Mutating a minibinder against a putative Se/S carrier protein

The target is the putative Se/S carrier protein-like domain-containing protein from Tissierellia.

Target sequence: MIVVTFHQLTDALMFEESAKKNEPEFRLIPVPRKISSSCGLAARTAMSVEDVKRILAEEGIESDGIYKEENNDYLKL

Starting binder sequence: SRDRAEEFARELEDAFERYQRGELSAAAVRRMIEAILSRLEAGPASEEVFGDASPESIEEAKALAQEVLRQLEADQ

A model of the two together, with the target as the first chain:
């Protein structure tokens, strides 16, 4: 699973609208505490990193971070 | 201590100010409004996004989004 964090909550919503059209394994989640203690939102998805980056570029959204979820931990890509 | 509905409202206010300064398009602000309203009206699907928000905060965010939308349409 890939986790994407955003600078603003509204960026997460706009990413969701585009990504959700073609991805049944997509959820907005609170930013995992292992990544940040902020009250932000993140996208958790089965999409590839390449597809995530393509959607971000198409929508004009700058992510804050992109992570690979592994064994209840997160590797920043 | 701010809940997510309050934070969305703050982001929308900032976006509208940027629009008034010519730094953000009306279309961009409208898209933000539509995304916010869609999530606020989605019922069960909104709980993950707004589960920490009070009913008062949700109604205030809806009202702000609708008011900004009206102001954008009046400028057209």
């Amino acid at each position: 699973m890939i986790v994407v964090t955003f600078h603003q909550l509204t960026d997460a919503l706009m990413f969701e609208e585009s990504a959700k059209k073609n991805e049944p394994e997509f959820r907005l989640i609170p930013v995992p505490r292992k990544i940040s203690s902020s009250c932000g939102l993140a996208a958790r998805t089965a999409m590839s990193v390449e597809d995530v980056k393509r959607i971000l570029a198409e929508e004009g959204i700058e992510s804050d971070g992109i992570y690979k979820e592994e064994n209840n931990d997160y590797l920043k890509l | 201590s701010r809940d997510r509905a309050e934070e969305f409202a703050r982001e929308l206010e900032d976006a509208f100010e940027r629009y008034q300064r010519g730094e953000l398009s009306a279309a961009a602000v409208r898209r933000m409004i539509e995304a916010i309203l869609s999530r606020l009206e989605a019922g069960p699907a909104s709980e993950e996004v707004f589960g920490d928000a009070s009913p008062e905060s949700i109604e205030e965010a809806k009202a702000l989004a609708q008011e900004v939308l009206r102001q954008l349409e009046a400028d057209q």

All structures and changes in binding described here are predictions, not measurements.

In round 1, the A28R variant is built from the starting binder, and it is predicted to bind more strongly. A28, on helix 2, has no steady target contact. Arginine reaches the target's M14, forms a salt bridge with its D11 and hydrogen bonds to its backbone at E59 and G60. The longer reach probably explains the gain. This variant becomes the template, the best design so far, on which further mutations are made.

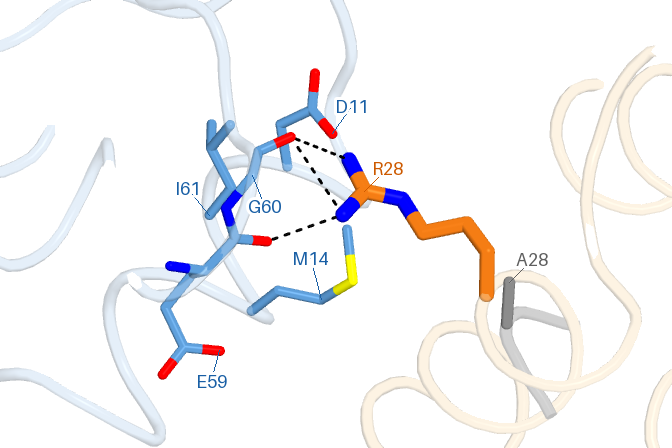
A28R near target D11, M14, E59 and G60, with the old side chain gray, the new one orange and target residues blue. The close-ups each come from a single predicted structure, whose polar contacts are dashed; the text goes by what most predictions agree on, which may be fewer bonds.

After R4F, D52N and A65G in round 2, predicted affinity is lower, and the template stands. Position 4, on helix 1, keeps target L9 but loses target L41. Positions 52 and 65 lie off the interface, although glycine could destabilize helix 4. This round alone cannot assign the loss.

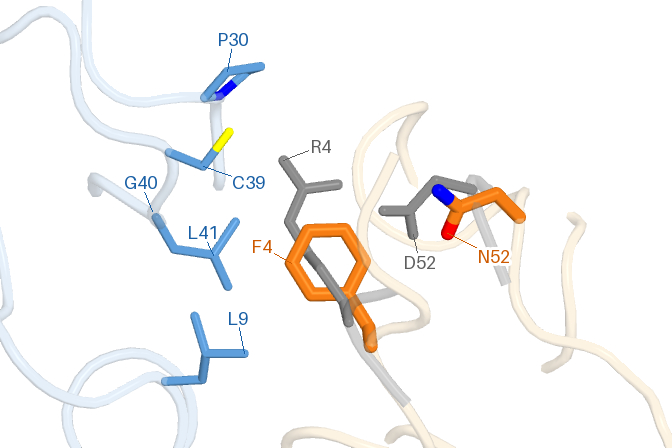
R4F and D52N, with target L9, C39 and L41.

The binder with E11D is predicted to underperform the template in round 3. On helix 1, aspartate keeps the hydrogen bonds to the backbone of target L9 and T10, but loses the packing against L9 and the bond to the T10 side chain. The charge is unchanged, so the shorter reach is the likely cause.

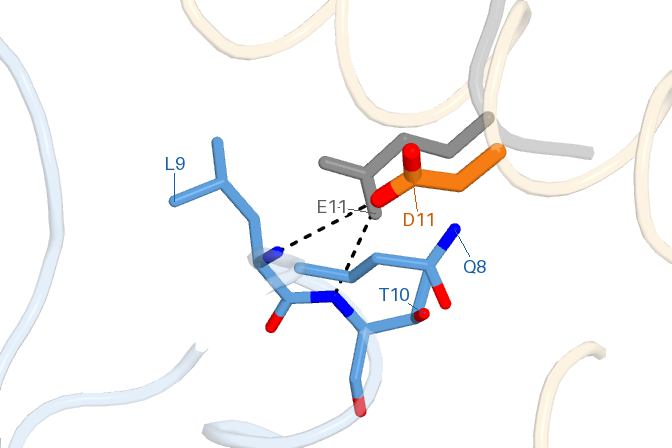
E11D beside target Q8, L9 and T10.

Should the binder carry E67Y, as in round 4, its affinity is expected to hold steady. Neither side chain engages the target from this position on helix 4, and the template keeps E67.

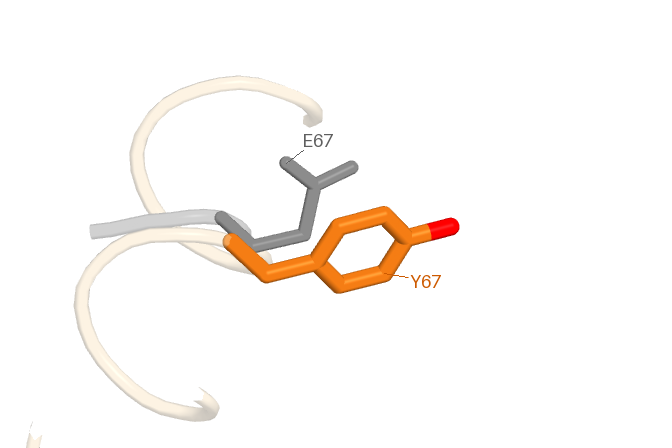
E67Y, with no target residue close enough to draw.

Round 5 builds the I36H variant, which is modelled as the weaker binder and set aside. On helix 2, histidine keeps isoleucine's contact with target T10 and adds target L13, but the binder's F8 loses its packing against target L9, T10 and L13. A polar ring may be poorly suited to this largely nonpolar patch.

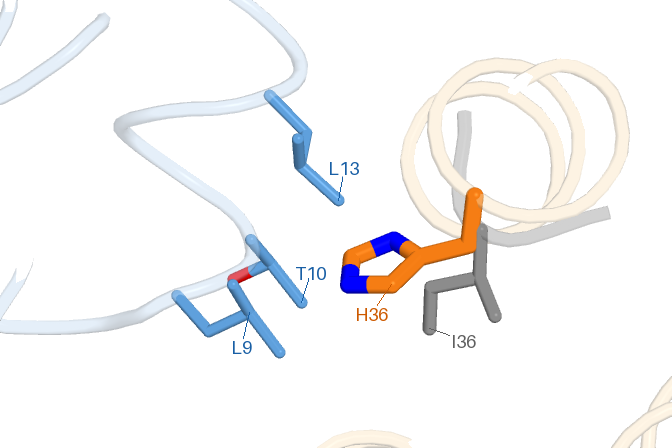
I36H beside target L9, T10 and L13.

After E7D, R28N and V49F in round 6, computed affinity is far lower. In the template, E7 rests against target L9, R28 reaches target M14 and nearby polar groups, and V49 meets target L28 and L41. The variant cannot be placed reliably on the target, so contacts cannot show which mutation does the harm. None is kept.

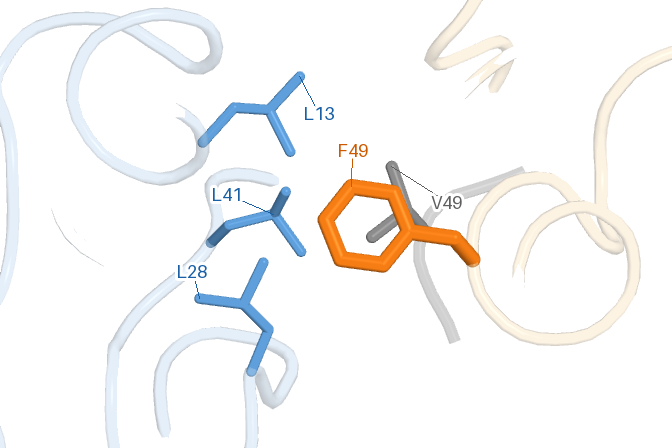
V49F, with the variant laid onto the earlier design's pose, near target L13, L28 and L41.

In round 7, the binder with R4F alone is predicted to outbind the template, and replaces it. Arginine lay against target L9 and L41, whereas phenylalanine only grazes L9. The benefit may be indirect: the binder's R31, V49 and F50 gain contacts with target S18, I29 and L13, respectively, although other contacts are lost. The loss in round 2 therefore seems to involve D52N, A65G or both.

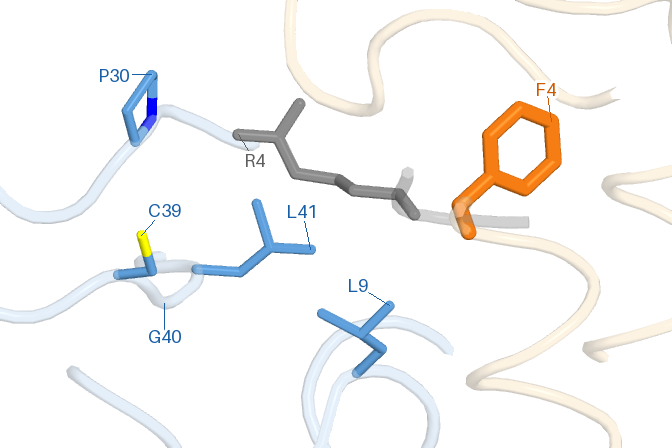
R4F near target L9, C39 and L41.

If the binder carries E48N, as in round 8, its predicted affinity holds steady. E48, on helix 3, pairs with target R27 in the starting design, but has no steady partner in this template. Asparagine finds none either, and E48 stays.

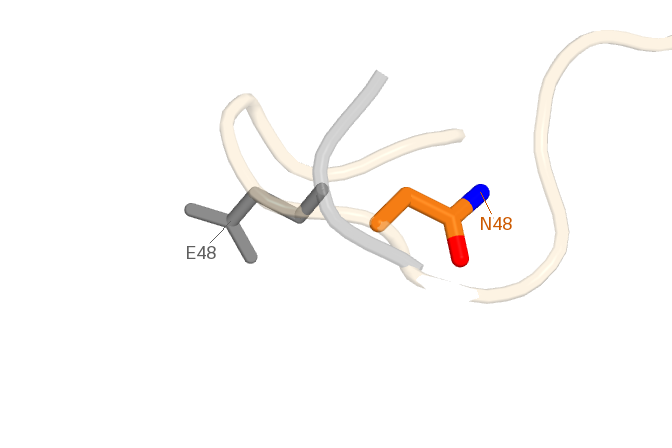
E48N, with the old binder laid onto the new pose and no target residue close enough to draw.

The I36F variant of round 9 is predicted to be the stronger binder and becomes the template. Phenylalanine gives up isoleucine's contact with target T10 and only brushes target L13. Around it, the binder's F8 shifts from target L9 and L13 to T10, its F4 settles against target L9, and its M32 regains target M14. The contrast with histidine suggests that a nonpolar ring helps by reorganizing nearby packing.

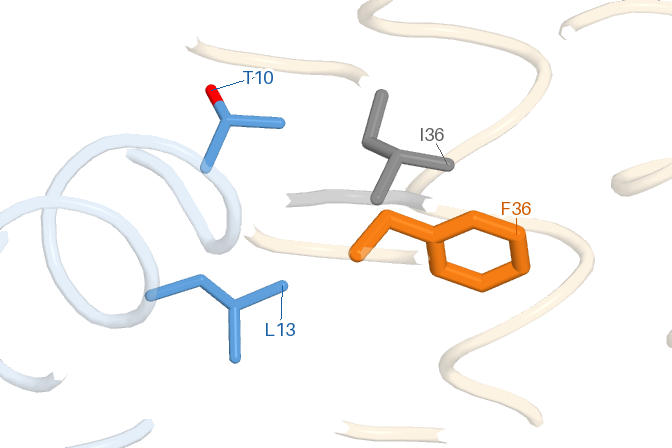
I36F beside target T10 and L13.

After E34R in round 10, modelled affinity is about the same. E34, on helix 2, sits close to the like charge of target E17, and arginine turns that encounter into a salt bridge. The pairing looks favorable, but water may screen it enough to make it unimportant. E34 stays.

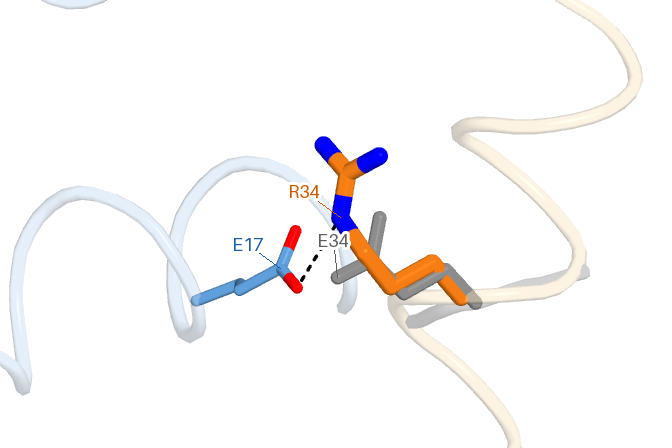
E34R beside target E17.

The binder with R39W falls short of the template in the round 11 prediction. R39, on helix 2, lies against target L13 and E16 and forms a salt bridge with the latter. Tryptophan retains only L13, suggesting that nonpolar bulk cannot replace the charged contact. R39 is kept.

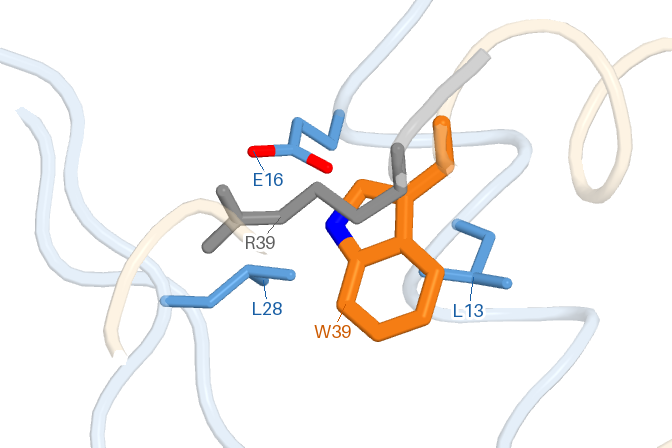
R39W near target L13, E16 and L28.

Should the binder carry R28M, as in round 12, its affinity is expected to change little. Methionine loses the hydrogen bond to the backbone of target G60, but packs against that residue and still covers target M14. Reach therefore seems to matter more than charge here. The template keeps R28.

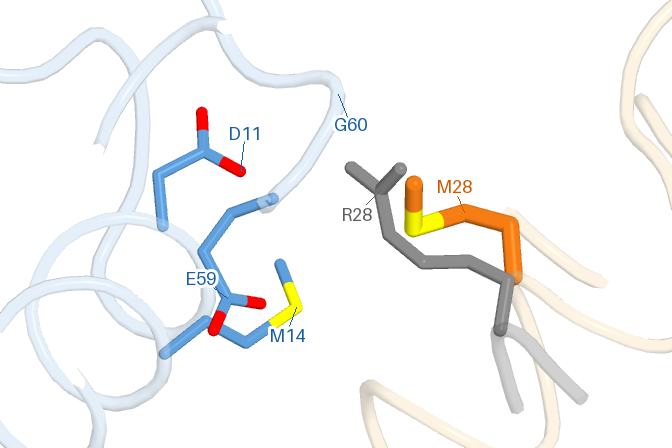
R28M near target D11, M14, E59 and G60.

Round 13 builds the M32L variant, which is predicted to bind more weakly and is dropped. Both side chains touch target T10 and M14 from helix 2, so the contacts do not explain the loss. Flexible, unbranched methionine may simply fit the space better.

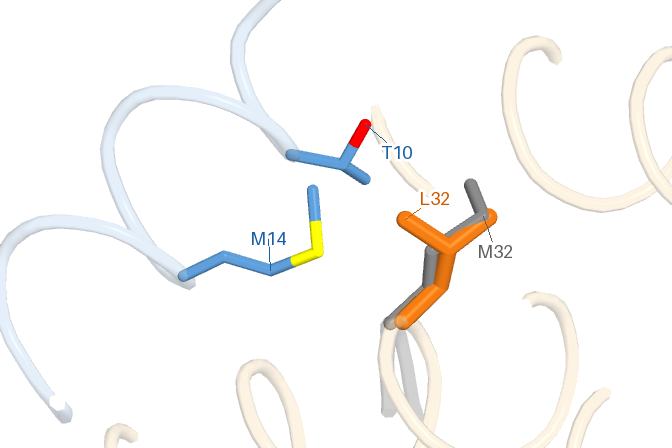
M32L beside target T10 and M14.

After R31K in round 14, computed affinity is essentially unchanged. Lysine reproduces both the packing against target M14 and the salt bridge with target E59, so either long, positive side chain appears to serve at this helix 2 position. R31 remains.

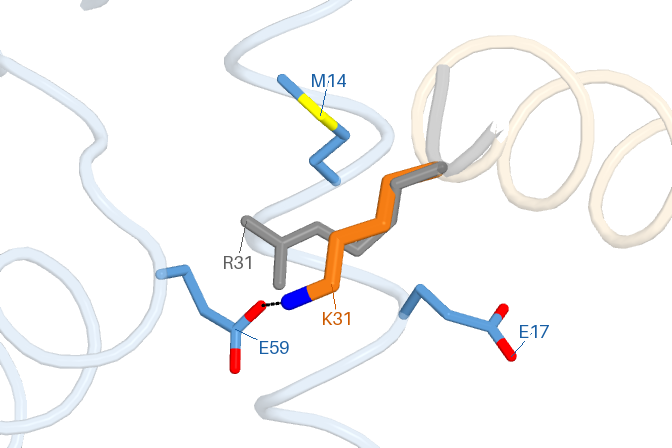
R31K near target M14, E17 and E59.

The binder with E34L roughly matches the template's predicted affinity in round 15 and is not adopted. Leucine removes the like charge beside target E17 along with the contact itself, while the binder's R2 picks up target C39. With acidic, basic and nonpolar residues faring alike, position 34 seems to contribute little.

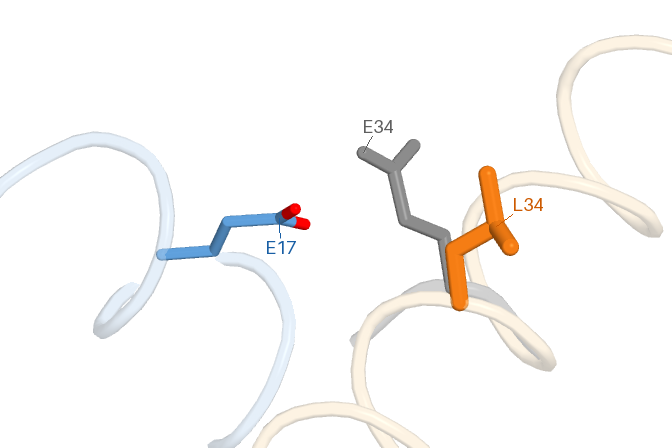
E34L near target E17.

If the binder carries E34P, A35L and V49Y, as in round 16, its predicted affinity falls sharply, so the template stands. P34 loses target E17, L35 adds E17 to alanine's contacts with target L13 and M14, and Y49 still meets target L41. Elsewhere, the binder's F8 and E11 lose packing against target T10, and its R39 against target E16. Proline may distort helix 2, or the larger residues may crowd the interface, but the effects cannot be separated.

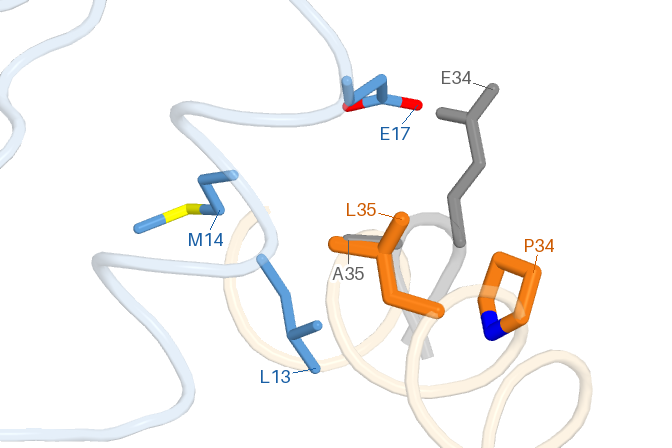
A35L and E34P near target L13, M14 and E17.

Round 17 builds a variant with F4R, Q20R and A65S. It is modelled as the stronger binder, and all three mutations enter the template. Arginine keeps phenylalanine's packing against target L9 and L41 and adds a hydrogen bond to the backbone of target C39. Positions 20 and 65 make no steady target contact before or after. The added bond could help, but no mutation is isolated, and round 7 favored phenylalanine in a different background.

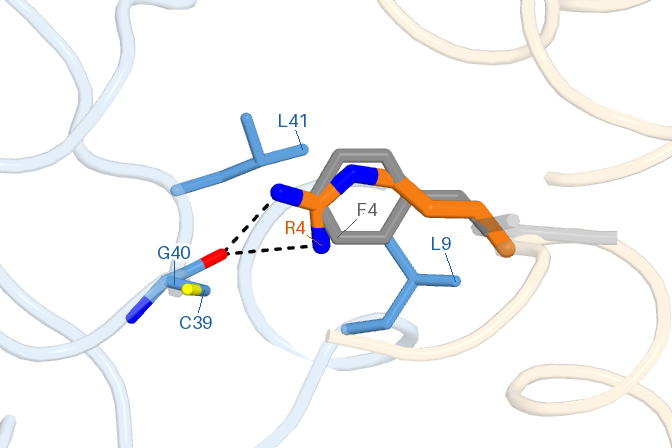
F4R near target L9, C39, G40 and L41.

After R28K in round 18, predicted affinity is about the same, and R28 stays. Like arginine, lysine lies against target M14 and hydrogen bonds to the backbone of target E59 and G60, again consistent with a preference for length.

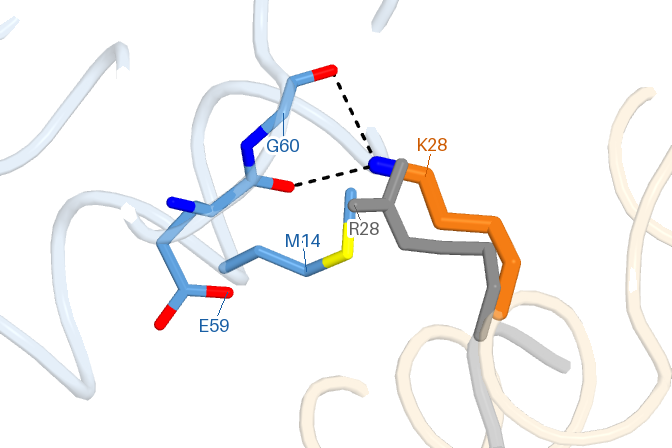
R28K near target M14, E59 and G60.

In round 19, the binder with R4L, R31M and R39W is predicted to underperform the template by a wide margin. L4 loses target L41 and C39 and scarcely reaches target L9. M31 touches target M14 and E59, but loses the bond to the M14 backbone and the salt bridges with target E17 and E59. W39 again loses target E16. A new hydrogen bond from binder S38 to target E17 evidently cannot compensate. R39W was unfavorable alone, but the shares of the other mutations are unknown.

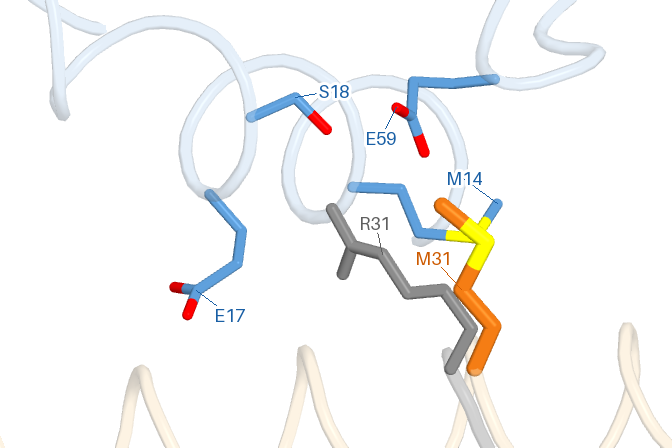
R31M near target M14, E17, S18 and E59.

The best design in the series is the template from round 17, which is predicted to bind far more strongly than the start. It carries Q20R, A28R, I36F and A65S, with position 4 back at arginine.

Final binder sequence: SRDRAEEFARELEDAFERYRRGELSAARVRRMIEAFLSRLEAGPASEEVFGDASPESIEEAKALSQEVLRQLEADQ

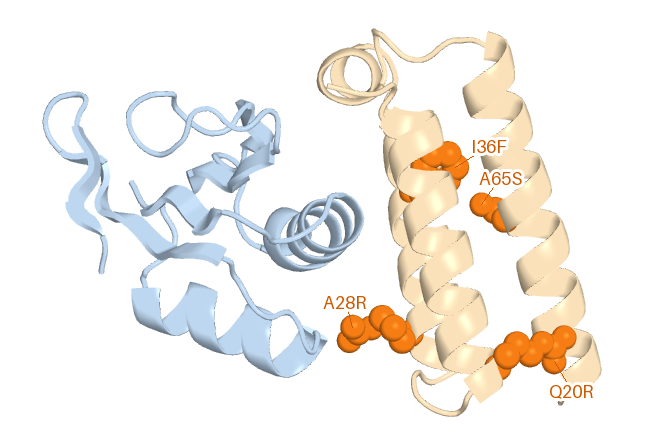
The final complex, with the target pale blue, the binder pale orange and side chains that differ from the start as orange spheres.

The predictions favor a binder that covers the target's L9, T10, L13 and M14 with closely fitted packing and surrounds that patch with long polar side chains. On binder helix 1, they favor glutamate at 11 to reach target L9 and T10, with E7 and F8 packing alongside, and arginine or phenylalanine at 4, depending on the background. On helix 2, they favor a long residue at 28 (arginine, lysine or methionine), methionine at 32 and phenylalanine at 36. Arginine or lysine at 31 and arginine at 39 complement the target's E59 and E16. Binder position 34 accepts varied chemistry, and the mutations at 48 and 67 make little difference.

The predictions disfavor shortening the binder's E11, or placing leucine at 32, histidine at 36 or tryptophan at 39. Proline or glycine within the helices, and larger residues in place of the binder's A35 and V49, also seem best avoided, although that evidence comes only from combined mutations.